# Fitting an antibody to a Streptomyces DUF4232 protein

An arginine on a strand, among tyrosines and loops rich in small side chains, marks this site on the target, a DUF4232 domain-containing protein from Streptomyces. The binder is an antibody Fv.

Target sequence: MNHLLLTVTNTGSKDCVLVDYPALRFGAAQSVPPAVEESKPQAVVTLAPGESGYASVLLFAADGSGFAGYTAKTLDVYFNVKSPSAARPSLPAKGVYVDSSISVSYWQSDMGDALAW

Starting design: VH: DVQLQESGPSLVKPSQTLSLTCSVTGDSDLRKFWSWIRKFPGNRLEYMGYVFLINVTNYNPSLKSRISITRDTSKNQYYLDLNSVTTEDTATYYCANREAGYWGQGTLVTVSA VL: DIVLTQSPATLSVTPGNSVSLSCRASQSEGSIFHWYQQKSHESPRLLIKYASTRASGIPSRFRGRGRGTRFRLSINSVETEDFGMYFCQQTTEDNTTFGGGTKLEIK

In silico complex, binder last:
Amino acid sequence: MNHLLLTVTNTGSKDCVLVDYPALRFGAAQSVPPAVEESKPQAVVTLAPGESGYASVLLFAADGSGFAGYTAKTLDVYFNVKSPSAARPSLPAKGVYVDSSISVSYWQSDMGDALAW
Amino acid sequence: DVQLQESGPSLVKPSQTLSLTCSVTGDSDLRKFWSWIRKFPGNRLEYMGYVFLINVTNYNPSLKSRISITRDTSKNQYYLDLNSVTTEDTATYYCANREAGYWGQGTLVTVSA
Amino acid sequence: DIVLTQSPATLSVTPGNSVSLSCRASQSEGSIFHWYQQKSHESPRLLIKYASTRASGIPSRFRGRGRGTRFRLSINSVETEDFGMYFCQQTTEDNTTFGGGTKLEIK
């Protein structure tokens, strides 16, 4: 309940590169979640056509150490900060709760690696 | 430390475009929201808008027909253009990073014939 | 339309006494609230984020409370450096709005 998995699939005809980590905007926020720096992969994630990349999002720490929480009903995902286009994935109708302990993993080429974060 | 500094004219004539520059040092992160805010005589604050990433913008609806906020990442600068100004646009203009609490010093712009 | 109503417009206080400032919002759902201070001849500074969390470097005498449409800023034992303007701010996906401000002045 306190994690999301983001999956992006290259539906194009050429390879694409996933740089660093996604910029995420939850609802009205005007700051983005920081990365878990330890999750940075050793090689840049490149997706051939049809391949998928993954990032995990910690919405709030399960131990209750976070503060300043709110419920977001929308999420914008920015894949490339230098040529921004956004996706707005569906969230549960009641939204998702986030707080100050929010973080995001770097993009991973393997789902299992993303889920470890 | 992050520092922001406004620059531009202090006097602009009615109907002209007000153009200001915000120079940022100590932070070049595209993943932040860089905004313009103004303070009118009488101490009222107005949020004008922001740029996020290279070119994702959001503007105060009351200004949307006249405002443009842009940035040049190679210079680590972002800009305000406010078209068709009137004397009611006389204010102190601030550039700011919204959530970090970094604000420029502010620059007074007077709109007068 | 988002409207923030701050009260009182002016609050006169003797240093050492405590005060409370109000901000009422016309909308509560999906919105985020902050408090800012602006002293004479200075830029605004962030005091309280997310209604109740002090920004870095803000003394513990400043406390924010509230949810929904009703928000308060308390200053315990006002010091002479606290005089100036106080603004609430509401942010939604579409817009950001400041309240009209409360002037805190020496009695």

Every structure and every effect on binding described here is computed rather than measured. Binder residues are labelled VH or VL, and unlabelled residues belong to the target. Numbering is sequential along each chain and follows no antibody scheme. Each mutant is made from the running best, initially the starting design, and its changes carry forward only where stated.

## The VH loops at Val81 and Lys82

VH Ile54 rests against Lys82 and Pro84. What does VH I54P do?

The modelled interaction gets weaker. Proline keeps the Lys82 contact but misses Pro84, and its rigid backbone may suit this part of CDR-H2 poorly.

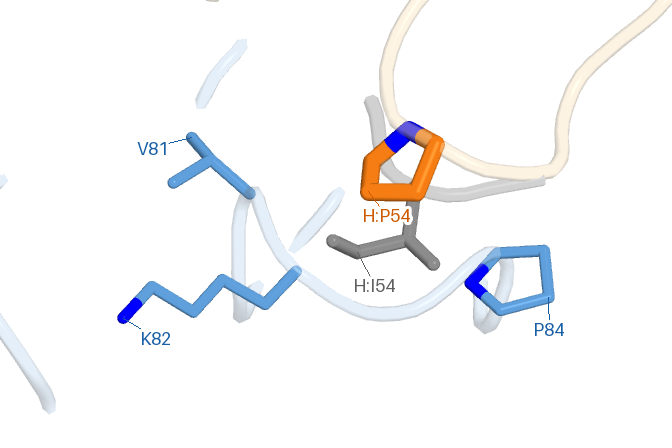
VH I54P beside Val81, Lys82 and Pro84, with the old side chain gray, the new one orange and target residues blue. In every panel, a dashed line is a polar contact in that particular model; the discussion ignores those that don't recur across predictions.

In CDR-H1, VH Leu30 touches Val81 and Lys82. How does VH L30F fare?

It is a poorer predicted binder. Phenylalanine reaches only Val81, suggesting that a flat ring follows this loop less well than leucine.

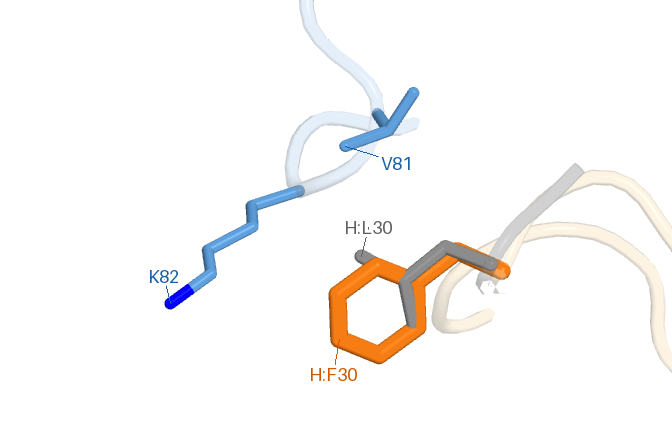
VH L30F with Val81 and Lys82.

## CDR-L3 and the patch around Tyr21

VL Glu93 only grazes Arg25, Gly27, Ala28, Thr74 and Arg88. What follows from VL E93W?

Predicted binding is greatly reduced. Tryptophan brushes Arg25, Gly27 and Ala28 without settling against them. It probably brings bulk to a polar edge where it cannot be buried.

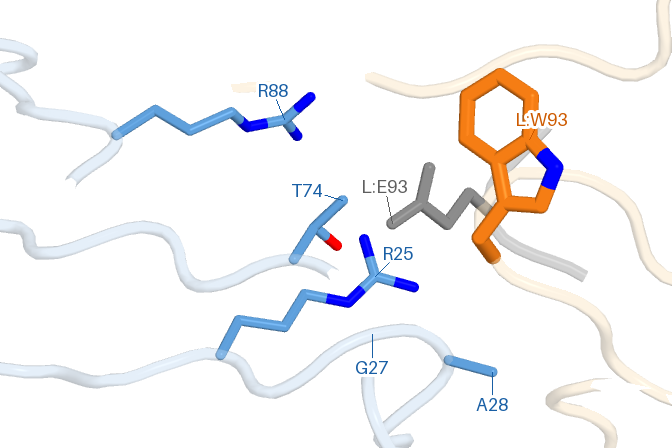
VL E93W among Arg25, Gly27, Ala28, Thr74 and Arg88.

VH Arg31 hydrogen-bonds to the Tyr21 backbone and lies against Tyr21, Ala23, Val32 and Val81. What if it and the lightly engaged VL Glu93 both shorten, in VH R31S + VL E93D?

The predicted effect is negative. Serine touches only Val32, with a hydrogen bond between their backbones, while aspartate meets Gly27 and hydrogen-bonds to Thr74. Losing arginine's broad reach may outweigh the gains, though neither change is isolated.

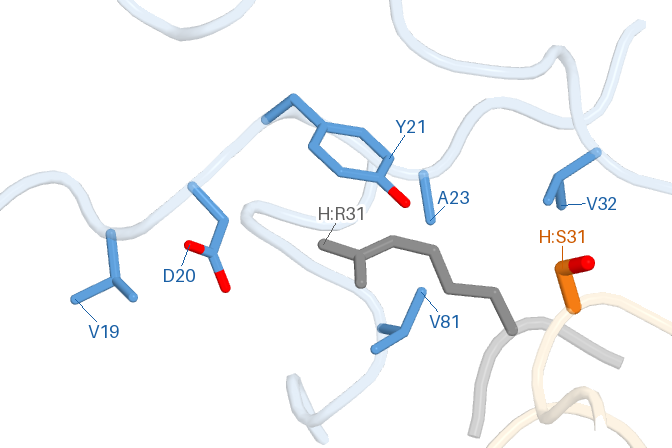
VH R31S with Tyr21, Ala23, Val32 and Val81.

VL Tyr50 in CDR-L2 covers Ala68 and Tyr70. How does VL Y50N + E93Q compare, given that it also neutralizes the glutamate near Arg88?

Predicted binding is reduced. Asparagine keeps only Ala68, while glutamine contacts Gly27 and Ala28 and hydrogen-bonds to Thr74. The missing ring, the missing charge or both could be responsible.

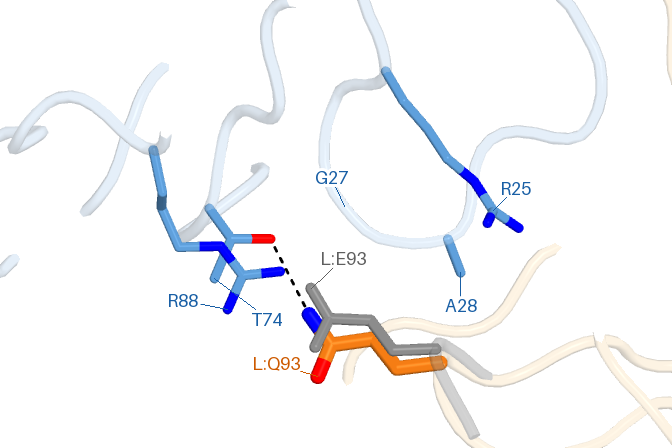
VL E93Q near Gly27, Ala28, Thr74 and Arg88.

## The VH surface over Val32 and Tyr78

VH Leu53 nestles among Tyr78, Val81 and Pro84. VH Glu99 touches Gln30 and Ser31, hydrogen-bonding to the latter. What happens with VH L53K + E99K?

This is a much poorer predicted binder. It cannot be placed reliably on the target, so its contacts are unknown. Putting charge in a hydrophobic patch and reversing a charge in CDR-H3 are both plausible causes.

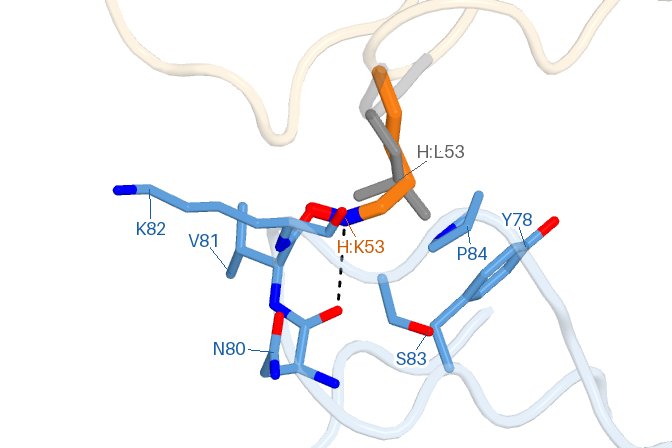
VH L53K with Tyr78, Val81 and Pro84.

VH L30A + R31V trims the leucine on Val81 and Lys82 and the arginine spanning Tyr21 to Val81. What is the result?

The modelled interaction weakens. Alanine scarcely reaches Val81, and valine keeps Val32 and Val81 but loses Tyr21 and Ala23. The pair seems too short to cover this patch.

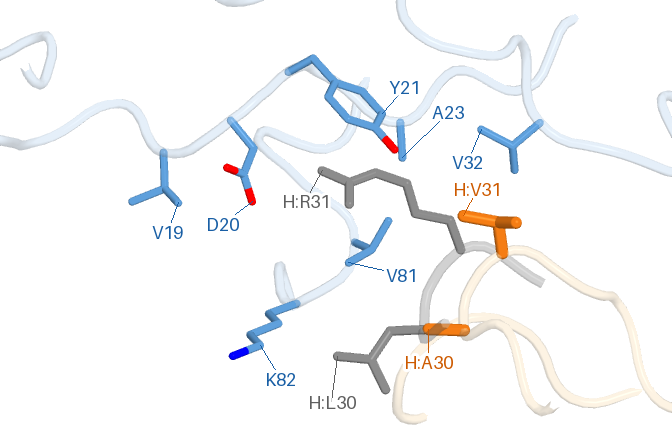
VH L30A + R31V facing Tyr21, Ala23, Val32, Val81 and Lys82.

What about VH R31K, which preserves the charge of the arginine bonded to the Tyr21 backbone?

Predicted binding is reduced. Lysine touches the same residues and hydrogen-bonds to Tyr21, but no longer to its backbone. The geometry of arginine's flat guanidinium group therefore appears to matter beyond its charge.

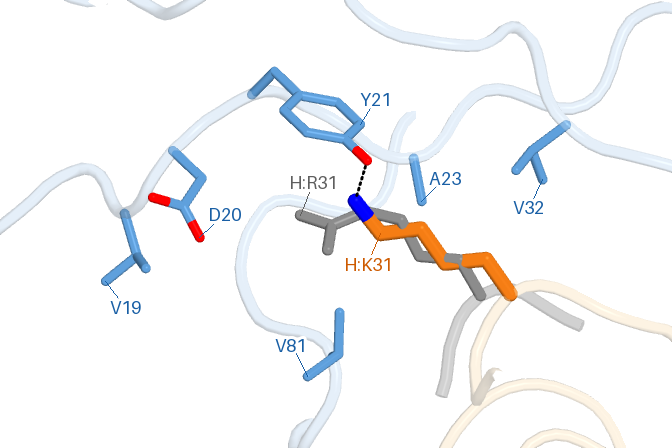
VH R31K with Tyr21, Ala23, Val32 and Val81.

VH Phe33 lies over Arg25, Gln30 and Ser31, and VL Thr53 touches Phe67. What does VH F33S + VL T53I do?

Predicted binding is essentially unchanged, and the running best stays. Serine makes no lasting contact, while isoleucine keeps Phe67. Other residues may compensate: VH Phe52 now meets Arg25, and VH Arg98 hydrogen-bonds to the Ala29 backbone.

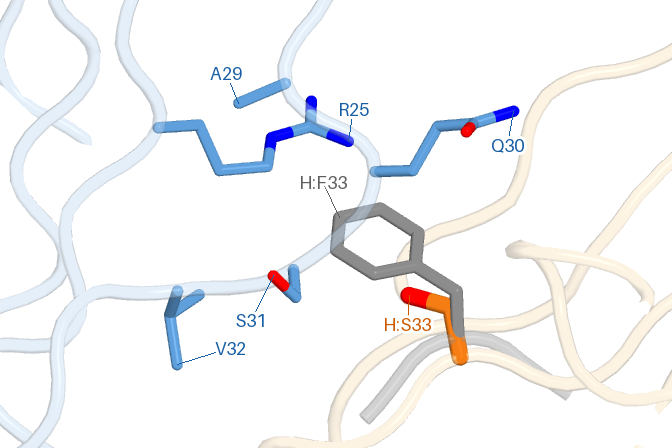
VH F33S beside Arg25, Gln30 and Ser31.

VH Phe52 sits against Val32 and Tyr78, and VH Ile54 against Lys82 and Pro84. How does VH F52L + I54F fare?

The predicted effect is strongly negative. Leucine retains only Val32, and the new phenylalanine only Lys82. Losing the aromatic pairing with Tyr78 may be costly, as may the added bulk at VH position 54.

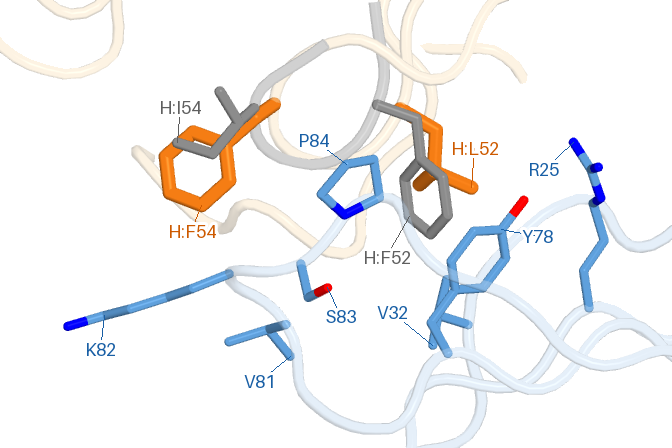
VH F52L + I54F with Val32, Tyr78, Lys82 and Pro84.

VH I54V + A100K shortens that same isoleucine and replaces a CDR-H3 alanine that has no stable target contact. Which way does the prediction go?

The modelled interaction gets stronger, and both changes enter the running best. Valine touches Lys82 but not Pro84, and lysine makes no steady contact. The contacts do not explain the gain, and neither change can be credited alone.

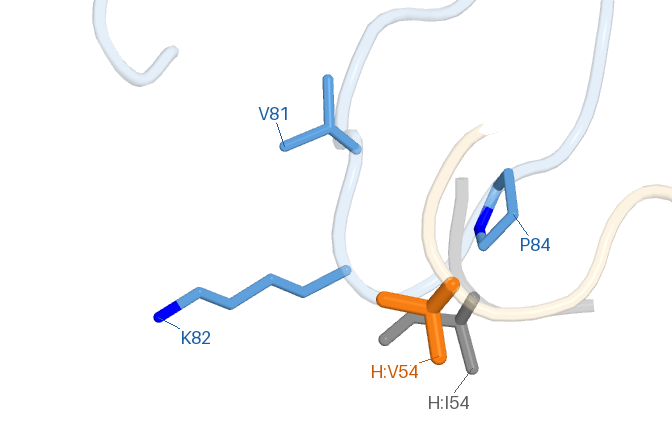
VH I54V with Val81, Lys82 and Pro84.

## Both chains around Arg25 and Gln30

In this running best, VH Leu30 only skims Val81 and Lys82, as VL Thr92 does Arg25 and Ala28. What comes of VH L30M + VL T92I?

Predicted binding is sharply reduced. Methionine settles on Val81, and isoleucine has no lasting contact. VL Asp94 gains a salt bridge to Arg25, but VL Glu29 loses its bridge to Lys73, VL Thr91 leaves Gln30 and VH Leu53 leaves Pro84. The cost may lie in this wider rearrangement.

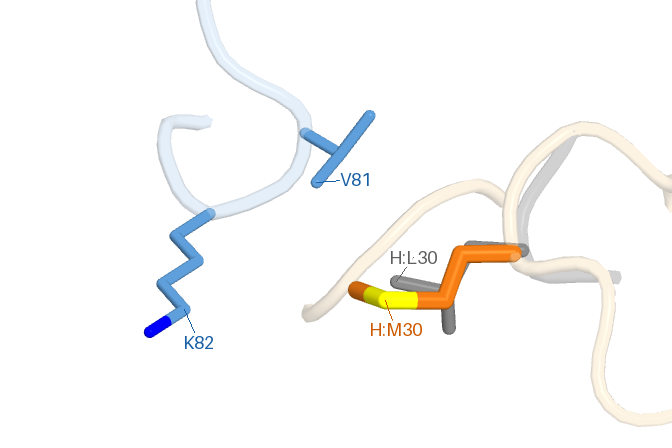
VH L30M beside Val81 and Lys82.

VH Tyr50 hydrogen-bonds to Arg25 and touches Gln30. VL Glu93 now forms a salt bridge with Arg88 while lying near the like-charged Asp76. What does VH Y50R + VL E93R do?

The modelled interaction gets much weaker. VL Arg93 pairs with Asp76 and hydrogen-bonds to Thr74 and Arg25, but it sits close to Arg88, and VH Arg50 sits close to Arg25. Repulsion between positive charges probably outweighs the new bonds.

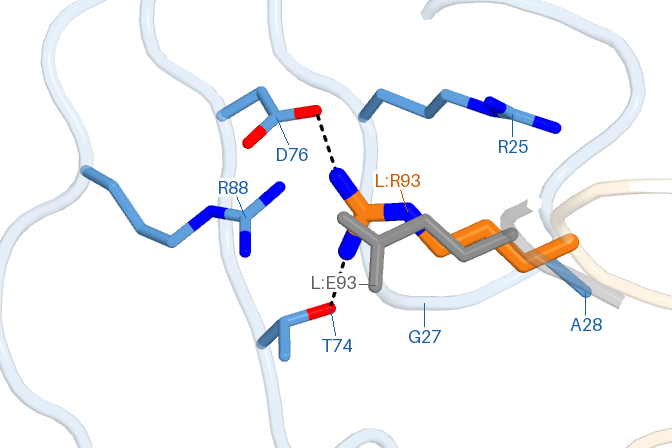
VL E93R among Arg25, Thr74, Asp76 and Arg88.

With VH Leu30 grazing Val81 and Lys82, and VH Glu99 against Gln30 and Ser31, how does VH L30I + E99N compare?

It is a poorer predicted binder. Isoleucine contacts Val81, but VH Arg31 loses its own contact there. Asparagine keeps only Ser31, and VL Thr91 gains a hydrogen bond to Gln30 as VH Arg98 loses one. Either local disturbance could be the cause.

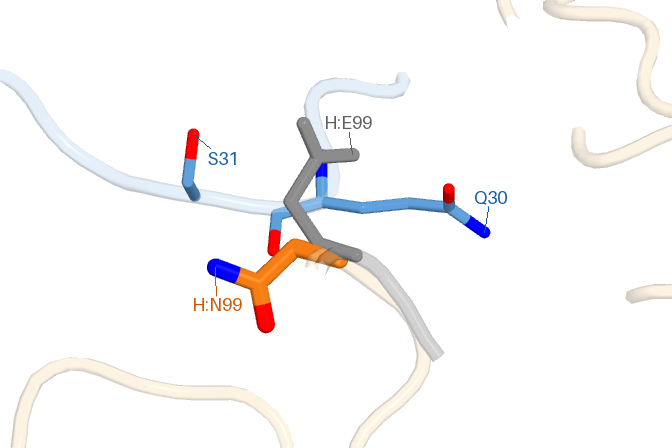
VH E99N with Gln30 and Ser31.

VL Y50F + E93L removes the hydroxyl from the tyrosine on Ala68 and Tyr70, along with the carboxylate paired with Arg88. What is the effect?

The predicted effect is large and negative. Phenylalanine holds only Ala68, and leucine merely brushes its surroundings. The lost salt bridge is a likely contributor, though the lost Tyr70 contact may also count.

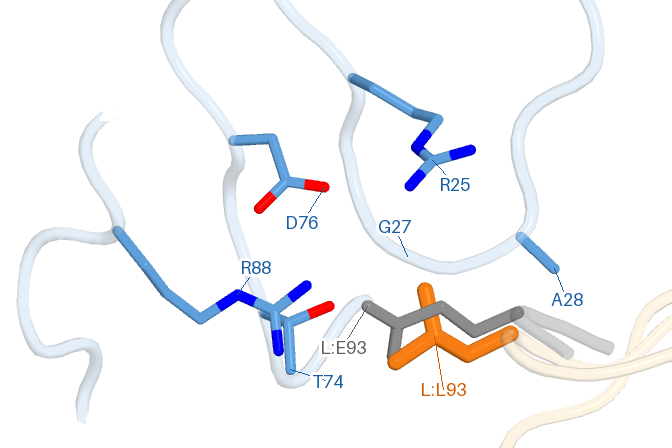
VL E93L near Arg25, Gly27, Ala28 and Arg88.

## CDR-H2 beside Pro84

VH Leu53 contacts Tyr78, Val81 and Pro84, while VL Gly30 hardly reaches Ala28. What follows from VH L53M + VL G30D?

Predicted binding is reduced. Methionine keeps Tyr78 and Val81 but not Pro84, and aspartate only skims Ala28 and Thr71. VL Glu29 loses its bridge to Lys73 and VL Tyr50 leaves Tyr70, so some of the cost may arise on the VL side.

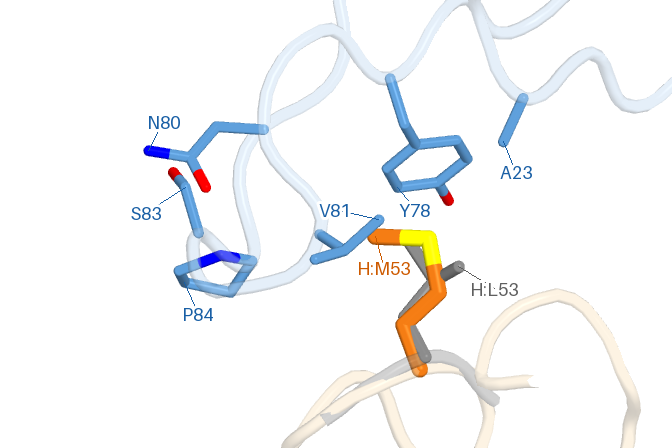
VH L53M with Ala23, Tyr78, Val81 and Pro84.

VH Asn55 leans on Pro84. What does VH N55S do?

Predicted binding is improved, and serine joins the running best. It hardly touches Pro84, while VH Leu53 trades Pro84 for Ala23 and VH Val54 gains Val81. The smaller side chain may let CDR-H2 settle further onto the hydrophobic patch.

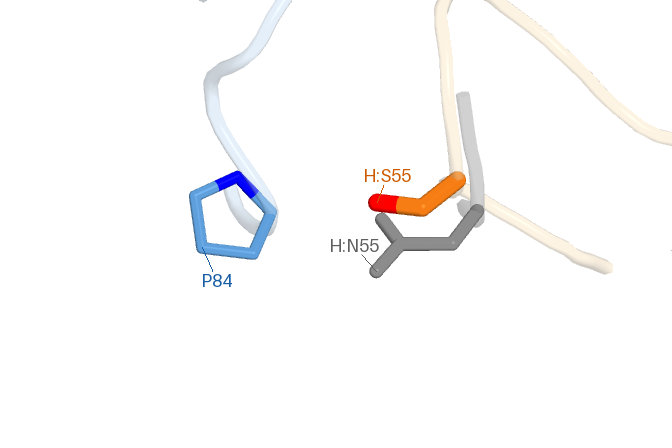
VH N55S beside Pro84.

## CDR-H3 and CDR-L2

VH Arg98 now only grazes Gln30, and VL Ala51 has no stable target contact. How does VH R98L + VL A51T fare?

It is a better predicted binder, and both changes are kept. Leucine likewise only grazes Gln30, and threonine makes no steady contact. However, VL Thr53 now touches Ala68 and hydrogen-bonds to its backbone, and VL Thr91 reaches Ala28. The benefit seems indirect and cannot be assigned to either change.

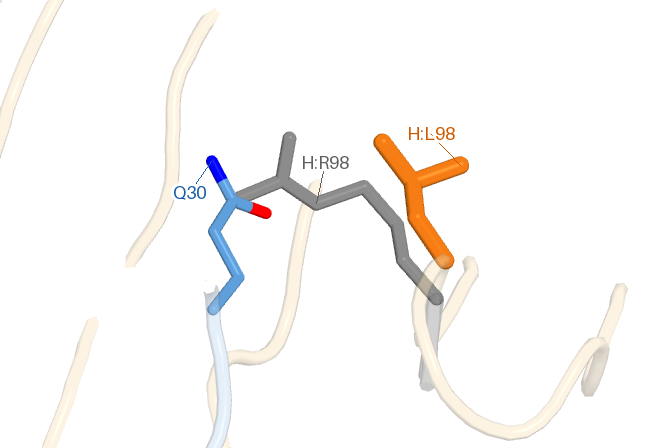
VH R98L beside Gln30.

## The whole interface

This mutant is the overall best, carrying VH I54V + N55S + R98L + A100K and VL A51T. It is a far better predicted binder than the starting design, and its interface is modelled with confidence.

Final design: VH: DVQLQESGPSLVKPSQTLSLTCSVTGDSDLRKFWSWIRKFPGNRLEYMGYVFLVSVTNYNPSLKSRISITRDTSKNQYYLDLNSVTTEDTATYYCANLEKGYWGQGTLVTVSA VL: DIVLTQSPATLSVTPGNSVSLSCRASQSEGSIFHWYQQKSHESPRLLIKYTSTRASGIPSRFRGRGRGTRFRLSINSVETEDFGMYFCQQTTEDNTTFGGGTKLEIK

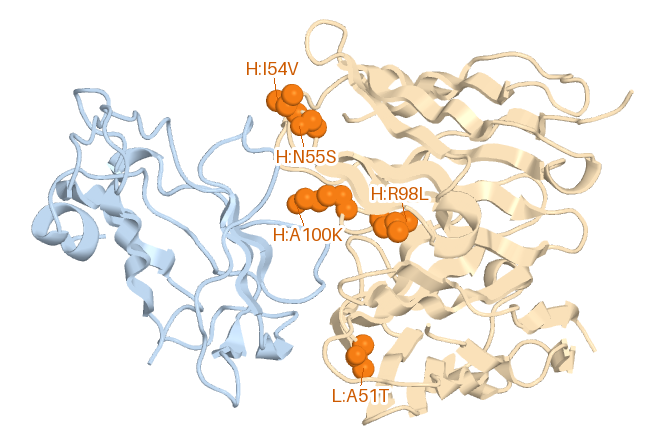
The final complex, with the target pale blue, the binder pale orange and side chains that differ from the start as orange spheres.

The predictions favor hydrophobic cover over Ala23, Val32, Tyr78 and Val81, supplied by the ring of VH Phe52 and by VH Leu30 and VH Leu53. Beside them, they favor the compact VH Val54 and VH Ser55, and contact with Pro84 appears negotiable. VH position 31 does best as arginine, bonded to the Tyr21 backbone, where even lysine falls short.

On the polar side, the favored design keeps VH Tyr50 bonded to Arg25, VH Glu99 on Ser31, VL Glu93 paired with Arg88 and VL Glu29 paired with Lys73. VL Tyr50 and VL Thr53 hold the stretch from Phe67 to Tyr70. Much of this evidence comes from paired changes, so individual preferences are less certain, including the apparent tolerance for losing the ring of VH Phe33.

The predictions argue against proline at VH position 54 and against large rings at VH position 30 or VL position 93. They also suggest avoiding charge in the hydrophobic patch and new positive charges beside Arg25 or Arg88. They favor preserving the main contacts while adjusting the lightly engaged residues around them.